# Building a binder against Cas2, one swap at a time

The target is Cas2 from Chromobacterium, a small CRISPR-associated protein that works with Cas1 when bacteria store new pieces of foreign DNA. The chain shown may be one domain of it. The binder is an 88-residue minibinder.

Target sequence: MNKLLITYDLVAPDTNSEEVNFVIKSLGSWAHIQESVWFVRSQLNYIEARDSIKLVMHPRDRIFVAEITNAAWSTLSDEVTEFMLNQWGAP

Starting binder sequence: SAQLTEEEIERLVEKLGSSKGPRAELAARIVEHALELMQQQGQSQQQQQELAEAIEALLGIFSPDSPPDKKEFRKALKRLLKVMIKLQ

The site is mostly helical. Target Glu18, Glu19, Phe22, Val23 and Ser26 offer a greasy face edged with acid, the loop and strand from Gly28 to Leu44 lie to one side, and target Ser52, Leu55 and Val56 form another nonpolar patch. The binder meets them with helix 2 and helix 4. Structures and outcomes alike are computed, best read as reasonable guesses from a model and not as measurements.

Each design below changes the running best, starting with the sequence above.

## Helices 2 and 4 near target Leu55

What happens with p.Lys70Ser, p.Phe73Asn and p.Arg74Trp, all on binder helix 4?

Prediction: this design is strongly disfavored by the calculation, and the running best stays. In the starting binder all three residues rest against target Leu55, and Arg74 also hydrogen-bonds to the backbone of target Leu55 and Met57. The variant has no reliable placement, so its new contacts can't be read. A likely factor is polar Asn replacing a greasy aromatic ring beside Leu55.

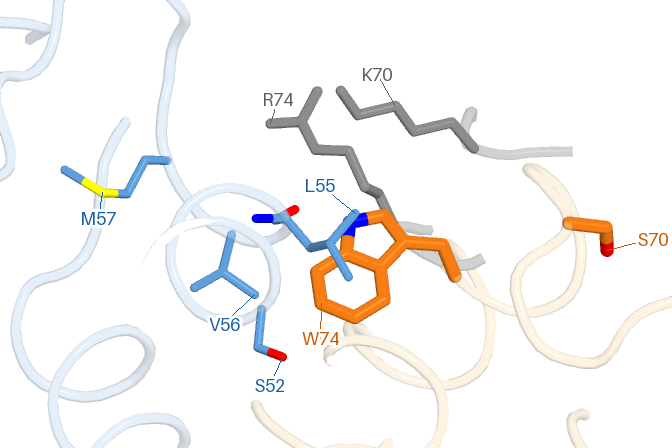
Binder swaps p.Arg74Trp and p.Lys70Ser near target Ser52, Leu55, Val56 and Met57, laid onto the earlier pose, with old side chains gray, new ones orange and target residues blue. In every panel, a dashed line is a polar contact in that particular model; only those that persist from model to model count as bonds in the text.

Can helix 2 take p.Leu26Arg and p.Arg29Phe while helix 4 takes p.Leu77Phe?

Prediction: the predicted effect is strongly negative, so nothing carries forward. Before the swaps, Leu26 lightly touches target Val23, Ser26, Ser52 and Leu55, Arg29 grazes Ser26, Leu27 and Leu44, and Leu77 brushes Val56. Afterwards the model can't settle on a pose. The charge that Arg26 brings to a partly nonpolar spot may contribute, but the swaps come as a set.

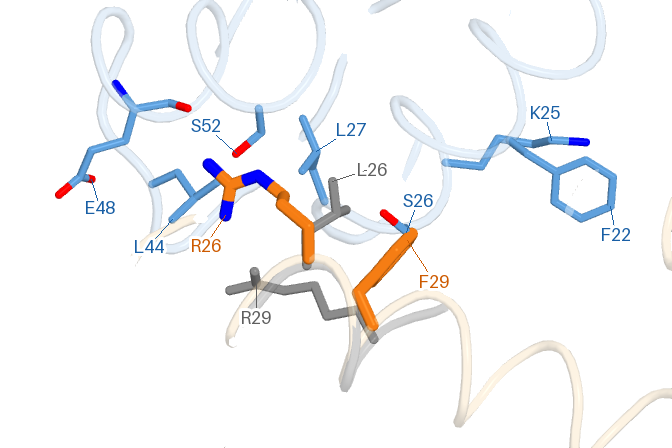
Binder swaps p.Leu26Arg and p.Arg29Phe, laid onto the earlier pose, near target Phe22, Ser26, Leu27, Leu44 and Ser52.

## The loop leading into helix 4

Do p.Ser66Phe and p.Pro68Ile in the loop, with p.Glu72Val on helix 4, matter if none of them touches the target?

Prediction: they are predicted to be deleterious, and the running best is unchanged. None of the three positions has a lasting target contact before or after. The contacts therefore don't explain the result; an effect on the binder's own fold is possible but not shown.

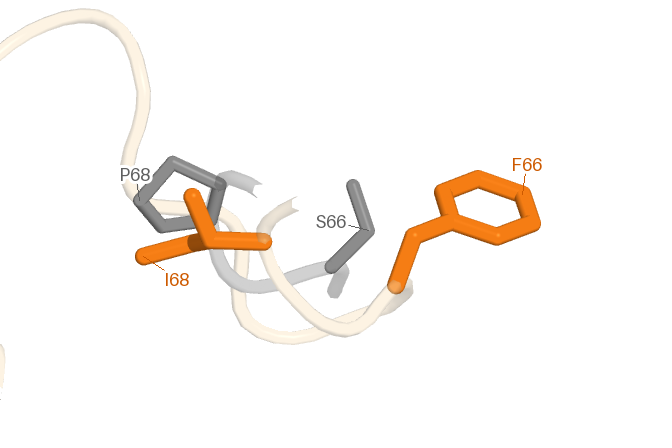
Binder swaps p.Ser66Phe and p.Pro68Ile, with no target residue close enough to be drawn.

## The binder's C-terminal end and target Phe22

How does the binder respond to p.Arg23Glu and p.Ile30Val on helix 2, plus p.Gln88Ile at the C-terminus?

Prediction: the calculation calls this design neutral, and the running best is kept. Ile88 covers target Phe22 much as Gln88 did. Glu23 picks up target Leu55, as does Leu26, while Lys70 lets go of it and Val30 loses Ile30's light touch on Phe22 and Ser26. These gains and losses may roughly cancel.

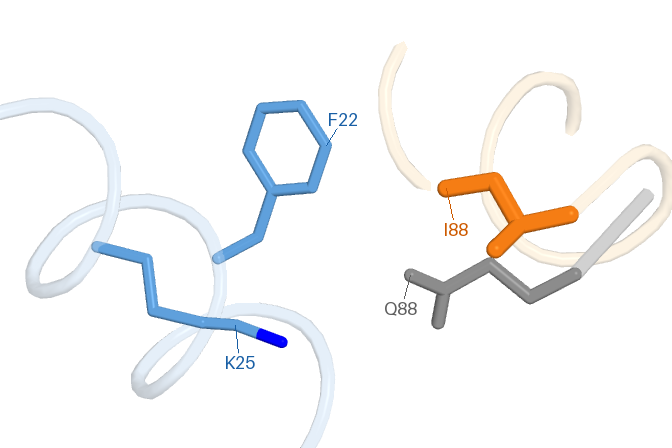
Binder swap p.Gln88Ile beside target Phe22 and Lys25.

What if the same end carries p.Lys78Arg, p.Ile85Ser and p.Gln88Trp?

Prediction: the design is disfavored by the calculation, and the running best holds. Lys78 starts in a salt bridge with target Glu19, Ile85 lies against Glu18, Glu19 and Phe22, and Gln88 covers Phe22. The new pose is too uncertain to read. Arg78 keeps the positive charge, so a likelier cost is small, polar Ser85 giving up nonpolar cover over Phe22.

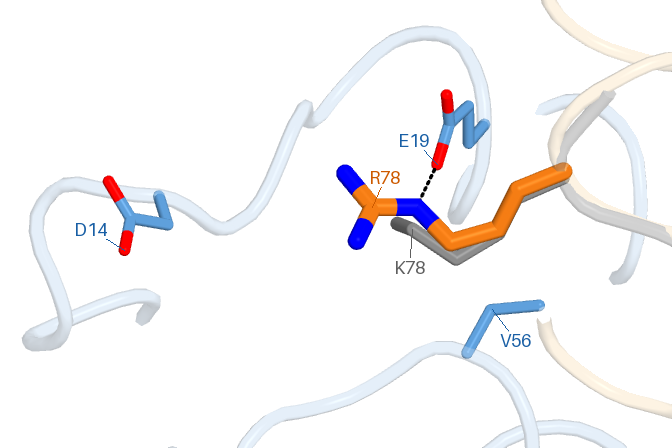
Binder swap p.Lys78Arg near target Asp14, Glu19 and Val56.

## Mid-helix 2 and the Glu19 salt bridge

Does a positive charge suit the middle of helix 2, in p.Leu26Lys with p.Lys70Leu and p.Lys78Arg?

Prediction: the predicted effect is negative, and large. The running best remains, with Leu26 lightly touching its mixed surroundings, Lys70 on target Leu55 and Lys78 paired with Glu19. No dependable pose emerges for the variant. Lys26, like Arg26 earlier, puts charge where a greasy side chain sat, which may be part of the problem.

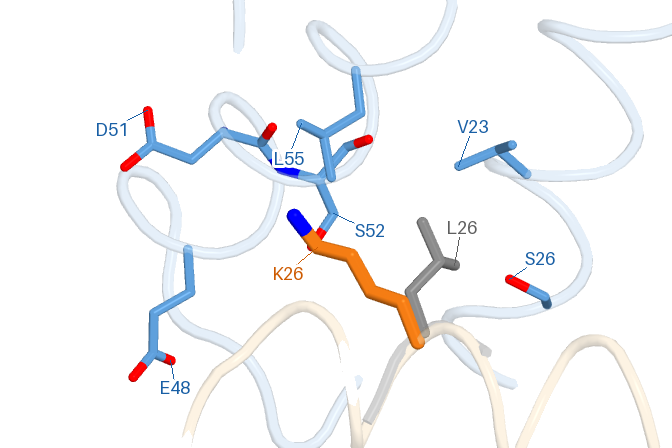
Binder swap p.Leu26Lys, laid onto the earlier pose, near target Val23, Ser26, Asp51, Ser52 and Leu55.

Could p.Ile85Lys pair with the nearby acids, alongside p.Arg29His and p.Lys70Leu?

Prediction: the calculation strongly disfavors it, and the swaps are dropped. Ile85 touches target Glu18 and Glu19 but also Phe22; Arg29 only skims the target, and Lys70 sits on Leu55. The variant's placement is unreliable. Opposite charge at position 85 apparently doesn't make up for lost nonpolar cover, though the other two swaps may share the blame.

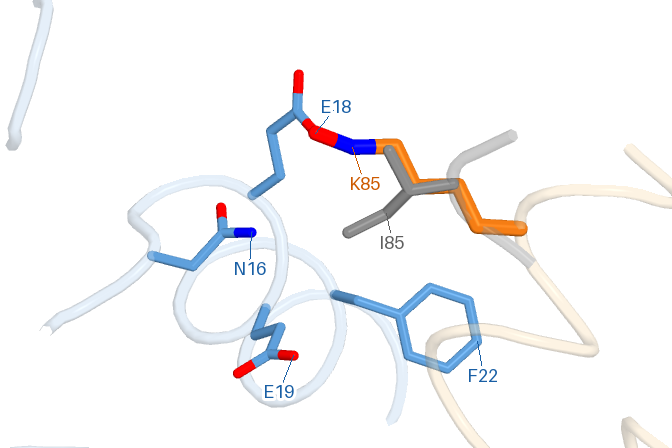
Binder swap p.Ile85Lys near target Asn16, Glu18, Glu19 and Phe22.

Are rings welcome in p.Leu26Tyr, p.Phe73Trp and p.Lys78Tyr?

Prediction: together they are predicted to be highly deleterious, leaving the running best in place. Leu26 has its light contacts, Phe73 lies on target Leu55, and Lys78 pairs with Glu19. The model finds no trustworthy pose with the three rings. Tyr78 cannot supply the positive charge that faces Glu19, one plausible cost among several.

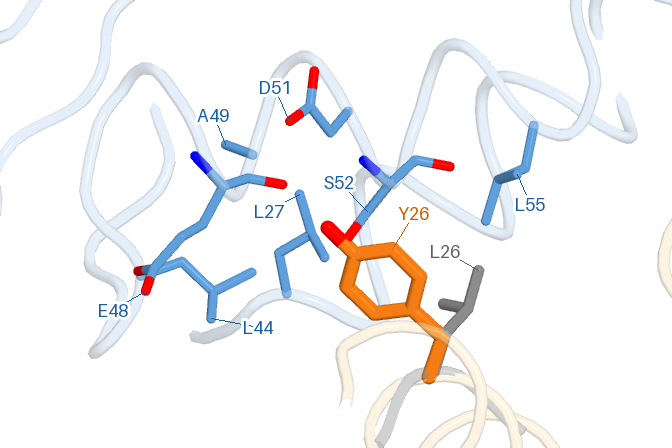
Binder swap p.Leu26Tyr, laid onto the earlier pose, near target Leu27, Leu44, Asp51, Ser52 and Leu55.

## The start of helix 2, by target Leu27 and Leu44

What does p.Glu25Phe do on helix 2, with p.Ser63Pro in the loop and p.Lys82Arg on helix 4?

Prediction: the design is strongly favored by the calculation and becomes the running best, carrying all three swaps. Glu25 had no steady partner; Phe25 now covers target Leu27, Gln43 and Leu44. Pro22 gains Leu44 and Glu48, and Ile30 gains Ser26. Pro63 stays clear of the target, and Arg82 grazes Glu19 as Lys82 did. The new nonpolar contact at Phe25 is the clearest candidate for the gain, though it isn't tested alone.

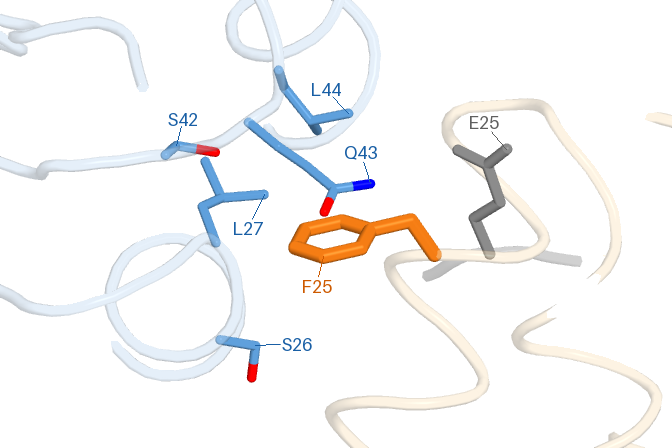
Binder swap p.Glu25Phe near target Ser26, Leu27, Ser42, Gln43 and Leu44.

Starting from that new best, can p.Phe25Leu stand in for the ring, with p.Leu26Asn and p.Leu77Asn?

Prediction: the predicted effect is strongly negative, so Phe25 stays. In the running best Leu26 now rests on target Val23 and Leu77 on Leu55, contacts lost to an unsettled pose. Two polar Asn residues replacing greasy ones offer a simple possible reason, which leaves Leu25 itself unjudged.

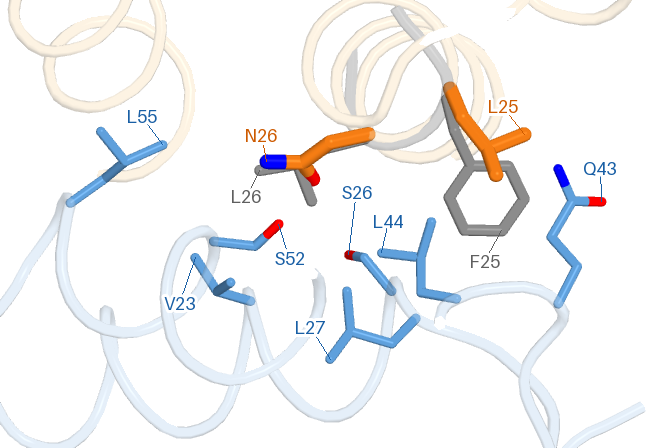
Binder swaps p.Phe25Leu and p.Leu26Asn, laid onto the earlier pose, near target Val23, Leu27, Gln43, Leu44 and Ser52.

## Both helices together

Does a wider reach help, in p.Pro22Trp with p.Lys70Trp and p.Arg74Lys?

Prediction: no, the design is predicted to be deleterious and isn't carried forward. Trp22 keeps target Leu44 and Glu48 and adds Asp51, Ser52 and Leu55. But Trp70 loses Lys70's contact with Leu55, and Lys74 touches Leu55 without Arg74's hydrogen bond to its backbone. That lost bond may outweigh the broader surface.

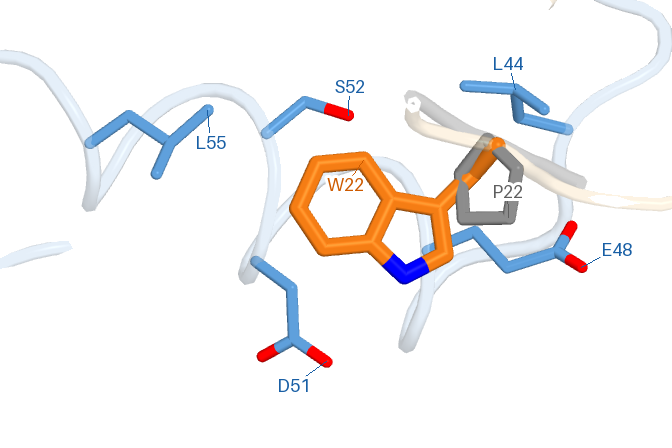
Binder swap p.Pro22Trp near target Leu44, Glu48, Asp51, Ser52 and Leu55.

How about a larger ring and two acids: p.Phe25Trp, p.Ile30Glu and p.Lys78Glu?

Prediction: the calculation disfavors this one heavily, and the running best survives. Phe25 covers target Leu27, Gln43 and Leu44, Ile30 sits on Ser26, and Lys78 pairs with Glu19. The variant's pose can't be trusted. Glu78 would set negative charge facing negative Glu19, a likely penalty, so Trp25 can't be judged separately.

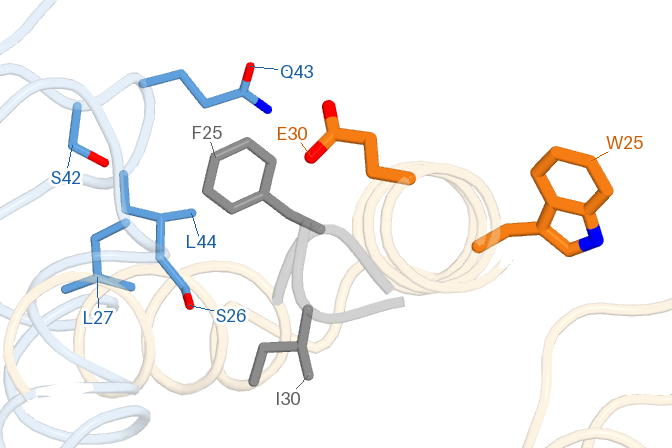
Binder swaps p.Phe25Trp and p.Ile30Glu, laid onto the earlier pose, near target Ser26, Leu27, Ser42, Gln43 and Leu44.

Can the binder absorb p.His33Asn, p.Phe73Glu and p.Arg74Glu?

Prediction: the predicted effect is negative by a wide margin, and the swaps are left behind. His33 rests on target Phe22, Phe73 on Leu55, and Arg74 hydrogen-bonds to the Leu55 backbone. None of this can be traced in the variant's uncertain pose. Charged Glu73 is probably a poor match for greasy Leu55, though it isn't isolated.

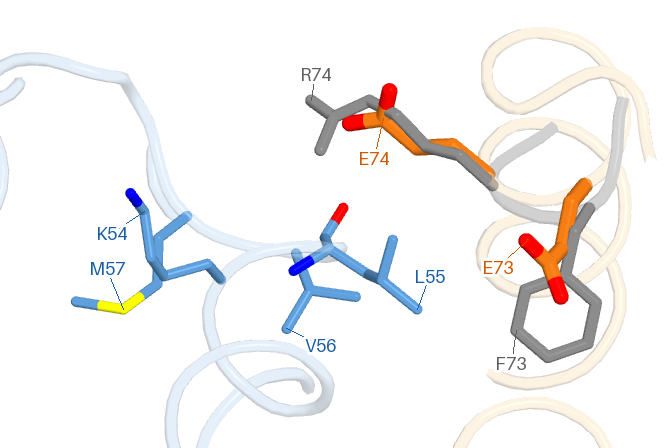
Binder swaps p.Arg74Glu and p.Phe73Glu near target Lys54, Leu55, Val56 and Met57.

## Helix 4 beside target Glu19 and Phe22

What follows from p.Leu81Val and p.Met84Ile on helix 4, with p.Ser66Gly in the loop?

Prediction: the set is predicted to be beneficial and becomes the new running best. Val81 still covers target Glu19 and Phe22, and Ile84 still covers Phe22; Gly66 touches nothing. Elsewhere, Leu26 trades Val23 for Ser52, Arg29 gains a hydrogen bond to the Gly28 backbone, and Ile30 gains Phe22. Lys70 loses Leu55, and Lys78 loses its Glu19 salt bridge. The contacts don't single out a cause.

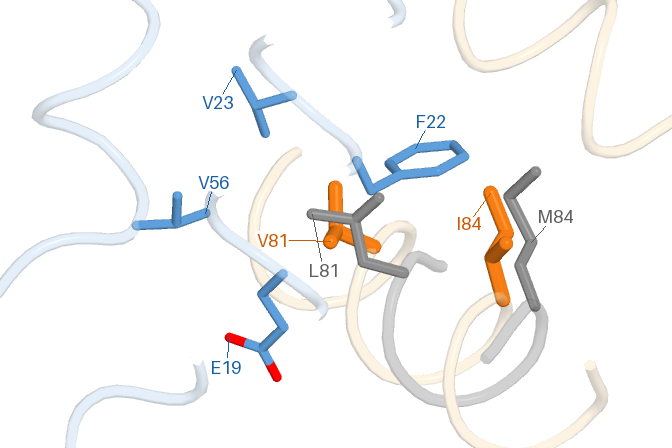
Binder swaps p.Leu81Val and p.Met84Ile near target Glu19, Phe22, Val23 and Val56.

With those swaps in place, does p.Ile85Leu change much alongside p.Lys71Ala and p.Lys86Arg?

Prediction: the effect is about neutral, and the running best stays. Leu85 keeps Ile85's contacts with target Glu18, Glu19 and Phe22, as might be expected of two greasy side chains of equal size. Positions 71 and 86 have no steady target contact either way, while Lys78 loses Leu55.

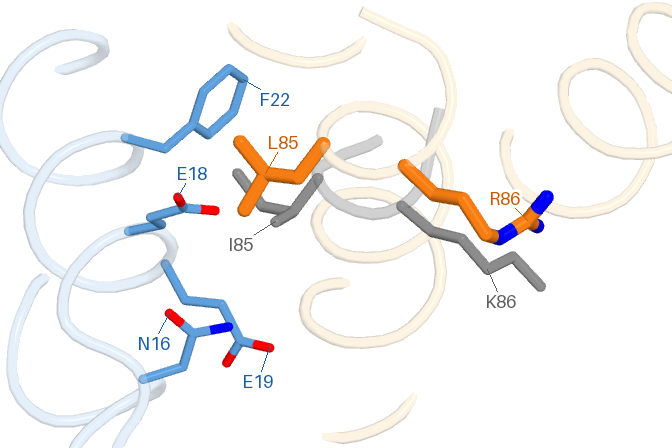
Binder swaps p.Ile85Leu and p.Lys86Arg near target Asn16, Glu18, Glu19 and Phe22.

Finally, what of p.Phe25Lys, p.Val81Ala and p.Arg82Ile?

Prediction: the design is strongly disfavored by the calculation and is not kept. Phe25 covers target Leu27, Gln43 and Leu44, Val81 covers Glu19 and Phe22, and Arg82 forms a salt bridge with Glu19. The variant has no dependable pose. Ile82 cannot keep that salt bridge, one likely loss among three changes.

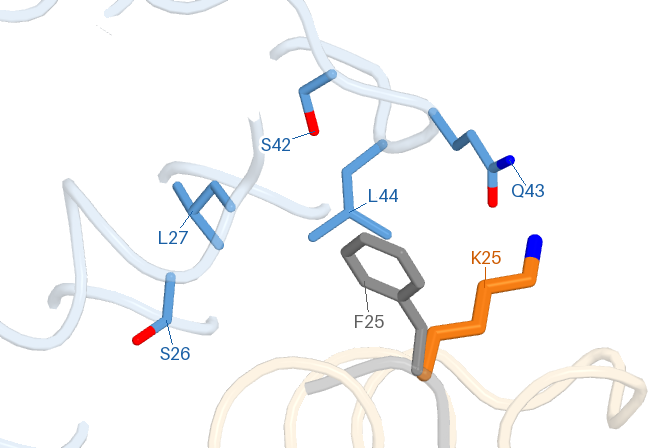
Binder swap p.Phe25Lys near target Ser26, Leu27, Ser42, Gln43 and Leu44.

## The final design

The overall best is the design that added p.Ser66Gly, p.Leu81Val and p.Met84Ile to p.Glu25Phe, p.Ser63Pro and p.Lys82Arg. It is predicted to be far better than the start, with a confident modelled interface.

Final binder sequence: SAQLTEEEIERLVEKLGSSKGPRAFLAARIVEHALELMQQQGQSQQQQQELAEAIEALLGIFPPDGPPDKKEFRKALKRLVRVIIKLQ

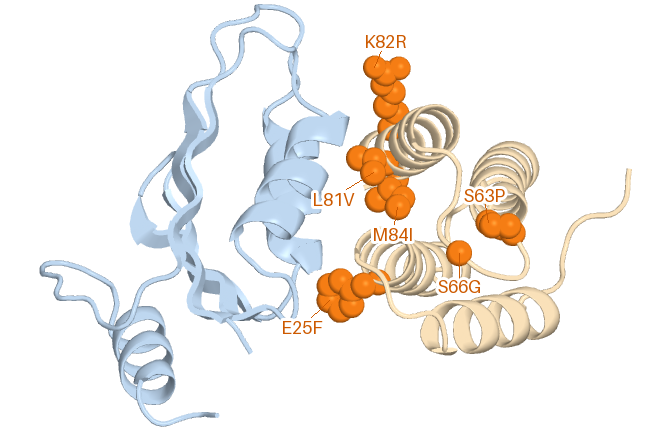
The whole final complex, with the target pale blue, the binder pale orange and the side chains that differ from the start as orange spheres.

## What this target wants from a binder

The predictions favor a greasy core on two helices. On helix 4, positions 81, 84 and 85 should cover target Phe22 with nonpolar side chains: Val81 and Ile84 arrive in a favored set, and Ile or Leu serves at 85, while sets with Ser or Lys there do worse. Phe73 and Leu77 belong against target Leu55; every set that changes either one fares far worse.

On helix 2, Phe25 is the best choice seen for target Leu27, Gln43 and Leu44, and Leu26 is best left alone, since sets with Arg, Lys, Tyr or Asn there all fall far behind. Ile30 suits Phe22 and Ser26; Val is tolerated in a neutral set.

Around that core, the predictions favor Arg74 and Arg29 for hydrogen bonds to the target's backbone, and Arg82 for pairing with Glu19. Avoid acids facing Glu19, and polar or charged replacements in the greasy core. Because the swaps came in groups, these are leanings for single positions, not proofs.